Q: What surface of the target does this binder cover?

A: The target is a bacterial MaoC-like domain-containing protein. The binder, a nanobody, lies across a helix bearing both acidic and hydrophobic side chains and reaches onto nearby loops. The structures and effects on binding discussed here are a prediction model's plausible guesses, not measurements.

Q: The target sequence is: MNTFTYDEITVGQKITFQAGITPEHMEMFRAITGDQNPLHTDPAFARGKGQPGRVVYGMLTAAFLSTVAGVYLPGERSLIHEVNVKFVKPLLLYNSGDLSITAEVTEKHDLFRQLTLKVSVVDAKGIKVLRAVMKVGVSE

The starting nanobody is: QLQLVESGGGLVQAGGSMRLSCAASGSVIGILTGWHRQAPGKQRELVAAIINGVTASDDSVKGRFTISRDNTKNTVYLQMNSLKVEDTAVYYCARLERIMSSEYYWGQGTQVTVSS

The two are predicted to dock like this:
Amino acid sequence: MNTFTYDEITVGQKITFQAGITPEHMEMFRAITGDQNPLHTDPAFARGKGQPGRVVYGMLTAAFLSTVAGVYLPGERSLIHEVNVKFVKPLLLYNSGDLSITAEVTEKHDLFRQLTLKVSVVDAKGIKVLRAVMKVGVSE
Amino acid sequence: QLQLVESGGGLVQAGGSMRLSCAASGSVIGILTGWHRQAPGKQRELVAAIINGVTASDDSVKGRFTISRDNTKNTVYLQMNSLKVEDTAVYYCARLERIMSSEYYWGQGTQVTVSS
């Protein structure tokens, strides 16, 4: 858990971390959210929709944005103000075992003590599946 | 080194019940643990998962299988009721090294055979 203060953070500062999504994570997300869409649970249904297998919940992939802010940049002092997510490509469950999440500070807004972060999630094949822009406050 | 030991498998008649146990050499508190199964000629698939009393299960077993834990014994259970022939498989206990990881620790597996 990082504890960066606002003044310690510079534009261009970057973090990267690795993560994975497993069938267990998929089932827990389904249980928490109630999202029963068979695209995420039924390989045959997914193939009928033109996907080679089960598709990871886009919002589960996006949940790593919480980790970006809350653990890495700035970490403990974070409060997320705004998240804008684009789902660039469906993430297949069989490609989700080795995700790379990168965040970069693109702006600092001193009046509000707020960061703008550009975030990407890249799958096991090196393909970008999600990009986001976050506005994150940094408390004292 | 973490070790997982499954037990409780065997032969059971359709409609019967069976409880599988997965004993861990370390704490199960805060650990995402899953029971998977692999039927002959099929890929291994998740059956049920548990973390800190929160449980989830595959639709094919919902209402019939219950995953639970005993923190004092570092053991996770799979209670299987109303067993069907299609539940015949090798059942594996697995736990993730960390909640955000895809690195499993696997048990050796235990055979469940459901006869009609």

Numbering runs sequentially along each chain, without an antibody scheme. How do the two fit together?

A: Target E24 is central, hydrogen-bonding to binder H36 and Y104. Binder CDR1 and CDR2 gather around target M28, while CDR3 runs past target G20, T22 and H25.

Q: Binder T33, in CDR1, makes no consistent contact with the target. Is T33→M good or bad for binding?

A: Neither, by prediction, so the starting design remains the running best. Methionine finds no lasting contact either, which may explain the tie, although binder L96 loses its contact with target T22.

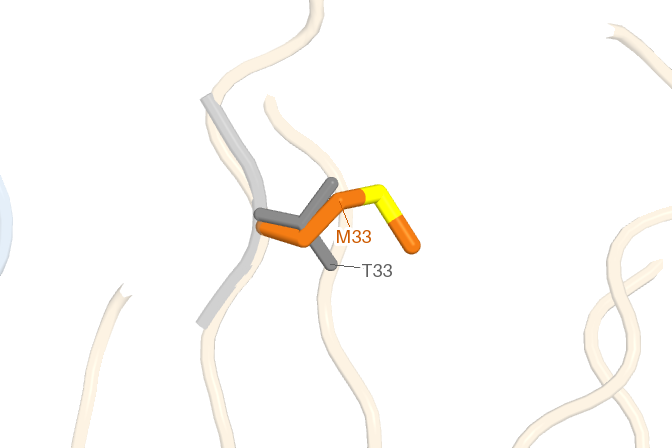
T33→M, with no target residue near enough to draw; close-ups show old side chains in gray, new ones in orange and target residues in blue. Only one of the repeated predictions is pictured each time, with dashes for its possible hydrogen bonds; some don't hold up in repeat predictions, and the text doesn't count them.

Q: Binder S57 in CDR2 grazes target E27 and R30. S102 in CDR3 rests on target G20 and G97, hydrogen-bonding to the latter's backbone. Does S57→T/S102→Y reduce affinity?

A: Yes, predicted affinity drops, and the mutant has no reliable placement on the target. Against two glycines, position 102 lies close to the target's main chain, so tyrosine may not fit, though either change could be responsible.

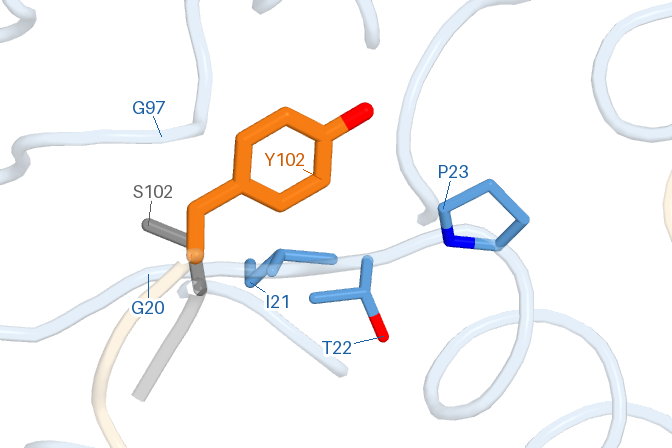
S102→Y with target G20, I21, T22, P23 and G97.

Q: Binder I51 in CDR2 touches target M28. Y104 in CDR3 lies against target T22 and E24 and hydrogen-bonds to E24. If I51→F/Y104→V were built, would it beat the running best?

A: Probably not; it is predicted to fall far short. No convincing complex emerges. Valine has neither tyrosine's reach nor its hydroxyl, a plausible cause that cannot be separated from the change at 51.

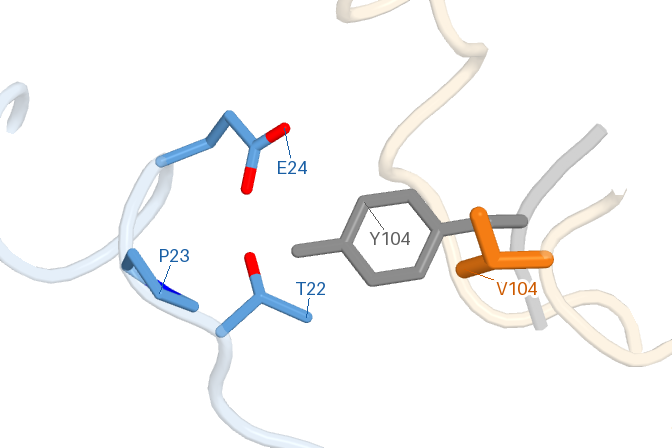
Y104→V, overlaid on the earlier design's pose, with target T22, P23 and E24.

Q: Binder L32 in CDR1 nestles among target E24, H25 and M28. Good or bad for binding: L32→N?

A: Very bad, the predictions say, leaving the binding mode uncertain. This single change pins the loss on position 32. Asparagine is near leucine in size but polar, so this face of the helix probably needs a hydrophobic partner.

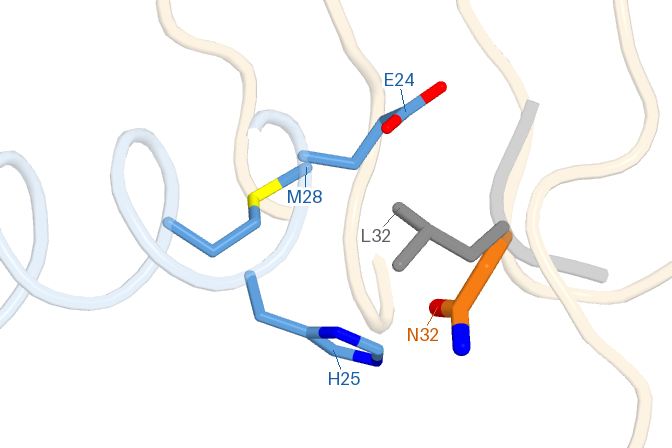
L32→N, overlaid on the earlier pose, with target E24, H25 and M28.

Q: In the binder's CDR3, L96 leans on target T22, and S102 on the two glycines. Does L96→Q/S102→R reduce affinity?

A: Yes, a large reduction is expected. The new contacts cannot be trusted. Arginine may crowd the glycines, and glutamine may cover T22 less well than leucine.

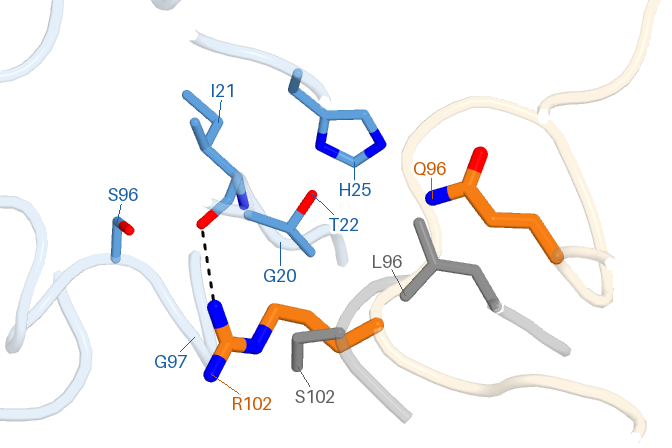
L96→Q/S102→R with target residues including G20, T22, H25 and G97.

Q: Binder A56 in CDR2 sits against target E27 and M28, while S102 meets the glycines. Assuming A56→H/S102→H were built, would it beat the running best?

A: Probably not; modelled binding is much poorer, with no dependable docking. Two small side chains in close contact both become rings, so crowding at either site is a reasonable guess.

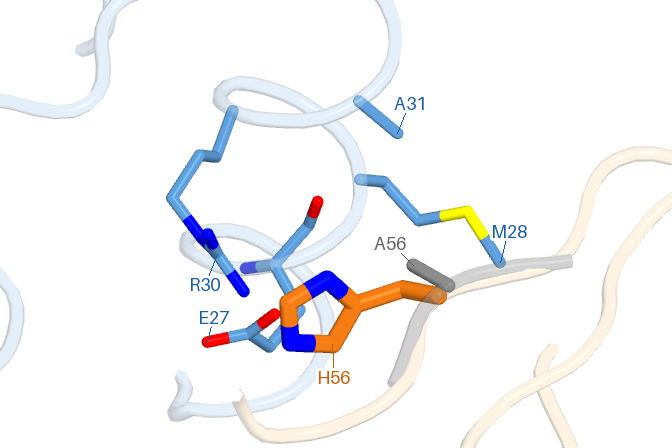
A56→H, overlaid on the earlier pose, with target E27, M28, R30 and A31.

Q: Binder S102 and Y104 hydrogen-bond to target G97 and E24, respectively. Is S102→R/Y104→F good or bad for binding?

A: Bad, as computed, and where the mutant sits is unclear. Phenylalanine keeps the ring but lacks the hydroxyl that bonds to E24. The bulky arginine could equally account for the loss.

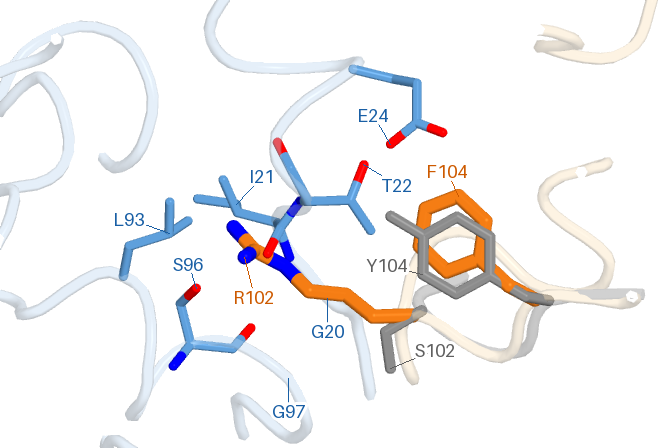
S102→R/Y104→F, overlaid on the earlier pose, with target residues including G20, T22, E24 and G97.

Q: Binder A49 in CDR2 touches target E24, as Y104 does. Does A49→N/Y104→T reduce affinity?

A: Yes, it is predicted to fall sharply, and no trustworthy arrangement appears. Both changes may disturb the surroundings of E24: asparagine adds polar bulk, while threonine is probably too short to replace tyrosine's hydrogen bond.

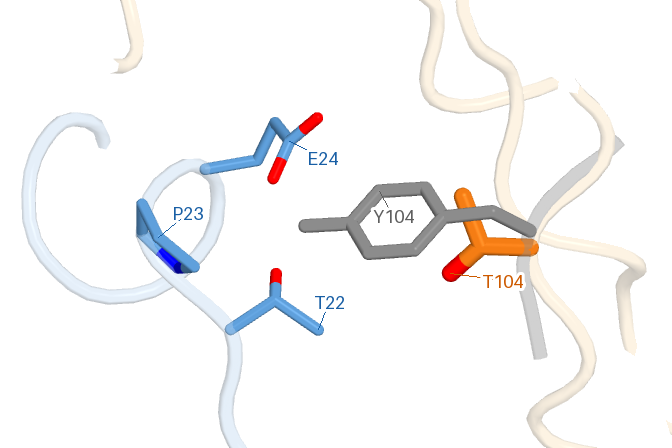
Y104→T, overlaid on the earlier pose, with target T22, P23 and E24.

Q: Binder L32 covers target E24, H25 and M28, and Y104 covers T22 and E24. Would L32→F/Y104→Q, if built, beat the running best?

A: Probably not; it is expected to trail by a wide margin. Its placement is unresolved. Phenylalanine is hydrophobic but may be the wrong shape, and glutamine can hydrogen-bond but lacks tyrosine's flat packing surface.

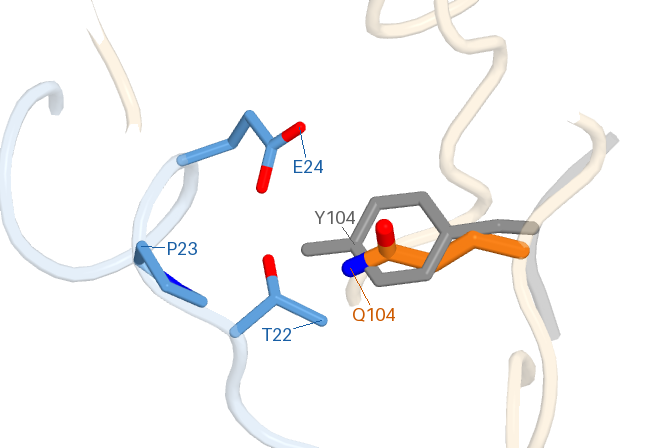
Y104→Q, overlaid on the earlier pose, with target T22, P23 and E24.

Q: Back to binder A56, on target E27 and M28, and S102, on the glycines. Good or bad for binding: A56→Y/S102→Q?

A: Very bad in the model, which cannot settle on a complex. Enlarging both residues again suggests that at least one has little room.

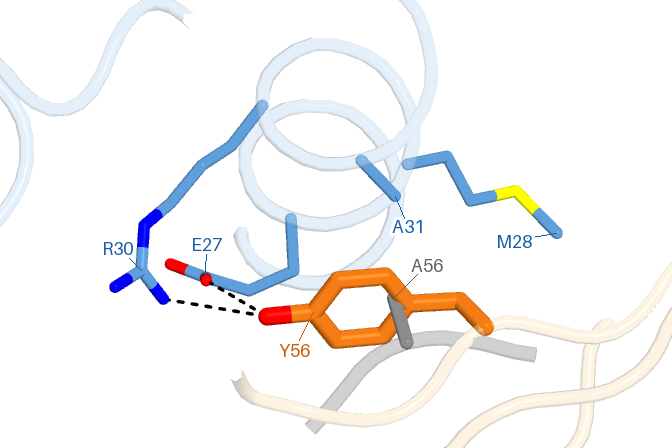
A56→Y with target E27, M28, R30 and A31.

Q: Binder L96 offers target T22 only nonpolar contact. Does L96→H reduce affinity?

A: No, it raises predicted affinity, and this mutant becomes the running best. Histidine still lies against T22, now hydrogen-bonds to it, and also touches target E24. Its ring seems to suit threonine's mix of methyl and hydroxyl. The earlier glutamine is polar too, but is more flexible and comes paired with S102→R.

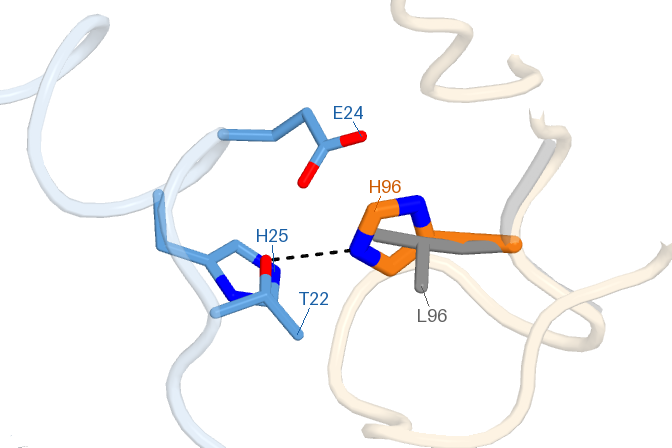
L96→H with target T22, E24 and H25.

Q: With H96 carried forward, binder D58 in CDR2 sits near the like-charged target E27, and S101 in CDR3 brushes target G20, T22 and H25. If built, would D58→G/S101→T beat the running best?

A: Probably not; it is predicted to fall short. Glycine makes no stable contact, threonine brushes the same residues, and binder A56 loses touch with target M28. Glycine's flexibility may loosen CDR2 enough to outweigh any relief from repulsion, though threonine could contribute.

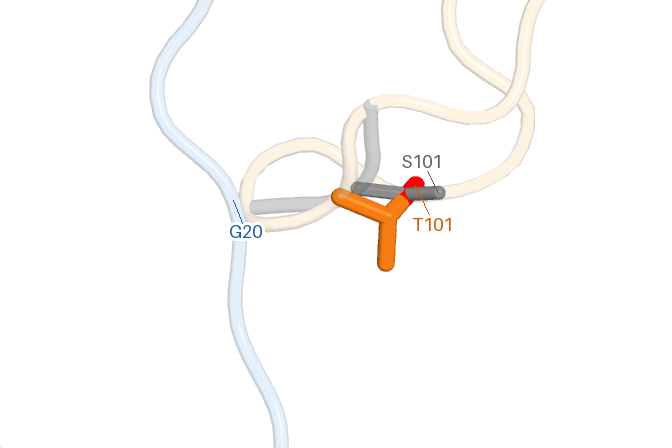
S101→T with target G20.

Q: In the running best's CDR3, M100 touches target H25 and F64 and makes a backbone-to-backbone hydrogen bond with G20. Binder E103 has no regular partner. Is M100→I/E103→K good or bad for binding?

A: Good, by prediction, and both changes are kept. Isoleucine preserves the backbone bond and the F64 contact, trading H25 for target F17 and A19. Its branched shape plausibly suits that hydrophobic patch. Lysine finds no regular partner either, but removing negative charge might help near an acidic helix, so the credit stays unassigned.

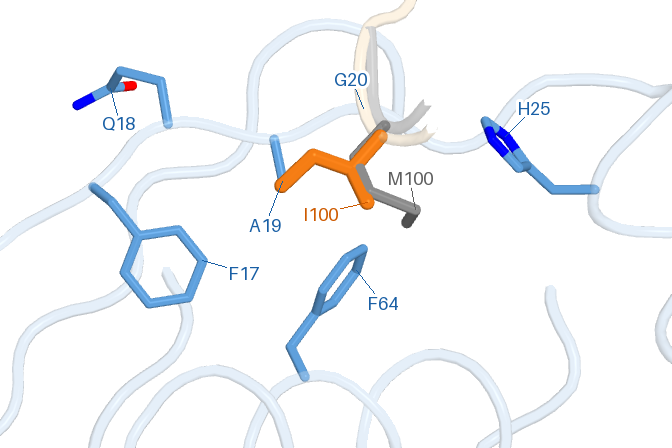
M100→I with target F17, Q18, A19, G20, H25 and F64.

Q: Binder I51 still rests on target M28, and S102 on G20 and G97. Does I51→R/S102→T reduce affinity?

A: Yes, computed binding is far weaker, with no credible pose. Arginine puts a charge beside a hydrophobic methionine, and even threonine's extra methyl might crowd the glycines.

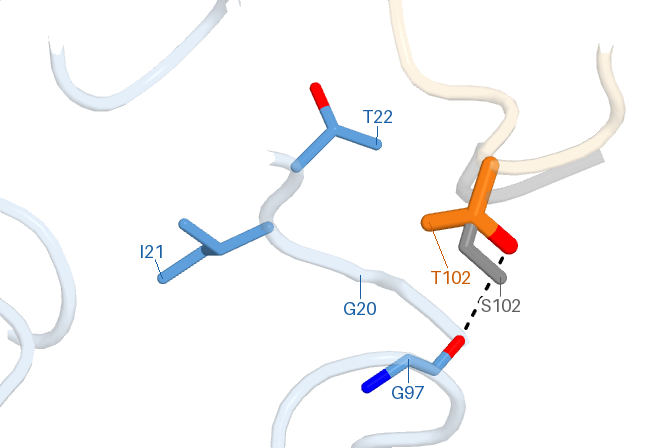
S102→T with target G20, I21, T22 and G97.

Q: Binder T33 has no lasting contact, and V54 in CDR2 only skims target M28. Assuming T33→M/V54→L were built, would it beat the running best?

A: Most likely, yes; predicted binding improves, and both changes carry forward. Leucine settles onto target M28 and I32, while binder M33 just grazes target E24. The longer leucine probably covers more hydrophobic surface. The earlier tie for T33→M alone supports that reading, although V54→L is not tested by itself.

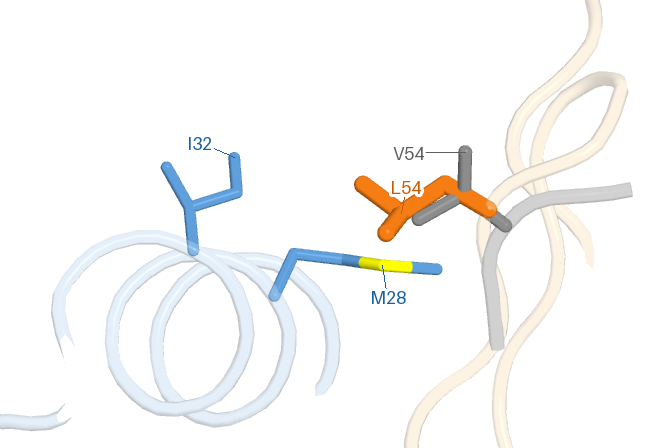
V54→L with target M28 and I32.

Q: Binder L32 contacts target E24, H25 and M28, while H96 bonds to T22 and touches E24. Good or bad for binding: L32→H/H96→K?

A: Very bad, according to the prediction, and the geometry is too uncertain to read. Histidine, like asparagine, brings polarity to a site that seems to favor leucine. Flexible lysine may also fail to reproduce the ring's fit against T22.

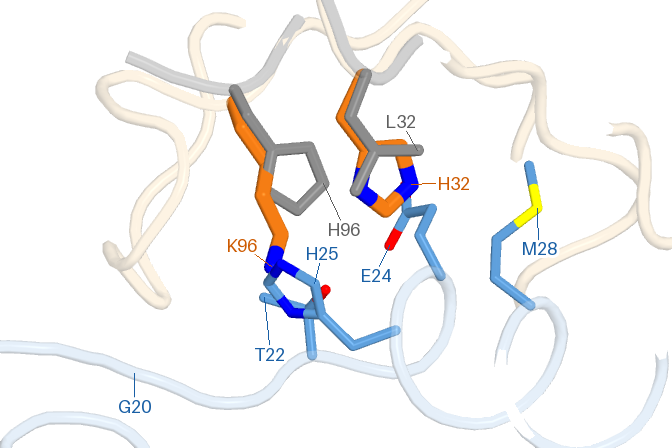
L32→H/H96→K, overlaid on the earlier pose, with target G20, T22, E24, H25 and M28.

Q: Binder A56 meets target E27 and M28, and Y104 lies on T22 and E24, bonding to the latter. Does A56→I/Y104→K reduce affinity?

A: Yes, it lowers the expected affinity. Isoleucine keeps alanine's partners. Lysine still touches T22 and forms a salt bridge with E24, but no longer packs against it. A charge pair may be a poor exchange for tyrosine's ring and hydroxyl, or isoleucine may be too bulky.

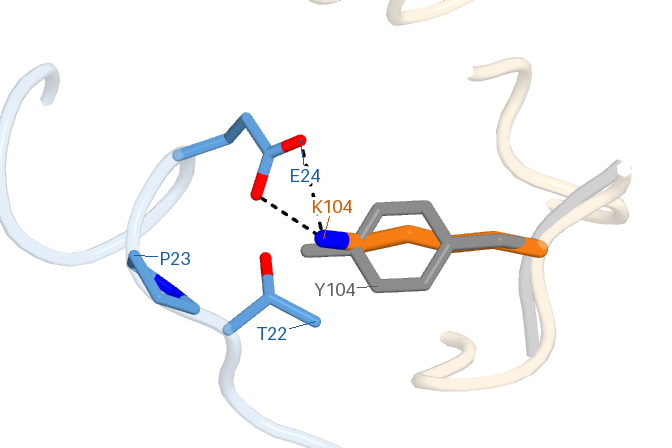
Y104→K with target T22, P23 and E24.

Q: Binder I51 contacts target M28, and S102 sits on the glycines with its hydrogen bond to G97. Would I51→Y/S102→A, if built, beat the running best?

A: Most likely, yes; it is predicted to bind better and becomes the running best. Alanine stays against both glycines without the hydrogen bond, suggesting that smallness matters more there than the hydroxyl. Tyrosine makes only glancing contact with M28. These contacts do not explain the gain, and neither change is isolated.

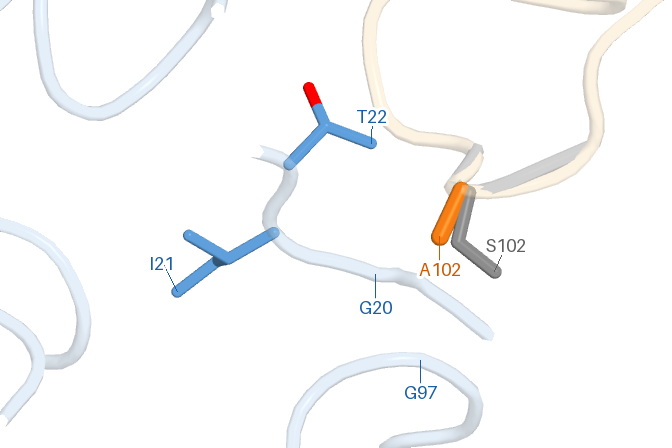
S102→A with target G20, I21, T22 and G97.

Q: Which design is best overall?

A: The one carrying T33→M/I51→Y/V54→L/L96→H/M100→I/S102→A/E103→K. It is predicted to bind far better than the start, with a confidently modelled interface.

Its sequence is: QLQLVESGGGLVQAGGSMRLSCAASGSVIGILMGWHRQAPGKQRELVAAIYNGLTASDDSVKGRFTISRDNTKNTVYLQMNSLKVEDTAVYYCARHERIISAKYYWGQGTQVTVSS

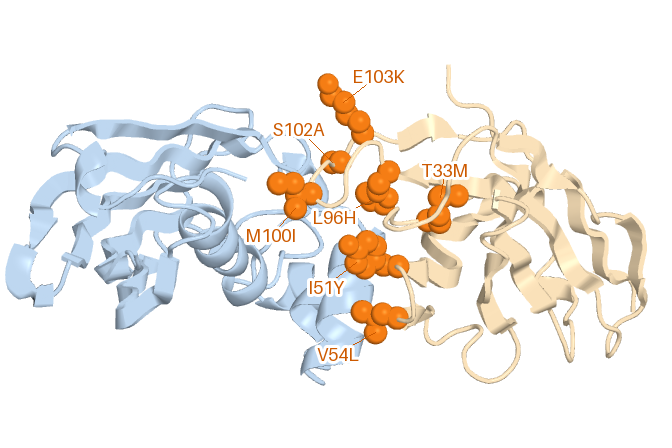
The whole final complex, with the target pale blue, the binder pale orange and side chains that differ from the start as orange spheres.

Q: What does this target want from a binder?

A: The predictions favor enclosing target E24, with hydrogen bonds from binder H36 and Y104 and packing from L32, L46 and A49. Next door, histidine at binder 96 gives target T22 both packing and a hydrogen bond.

They also favor aliphatic side chains on the hydrophobic patches: leucine at binder 32 and 54 around target M28, and isoleucine at 100 against target F17, A19 and F64. Binder 56 and 102 fare best small. Binder R98, I99 and I100 add hydrogen bonds involving backbone atoms to target Q18, H25 and G20, respectively, and binder D59 forms a salt bridge with target R30.

The predictions argue against polar residues at binder 32, bulk at 56 or 102, and replacing Y104, even with a complementary charge. Of those warnings, only the first rests on a single change; the others are inferred from paired changes.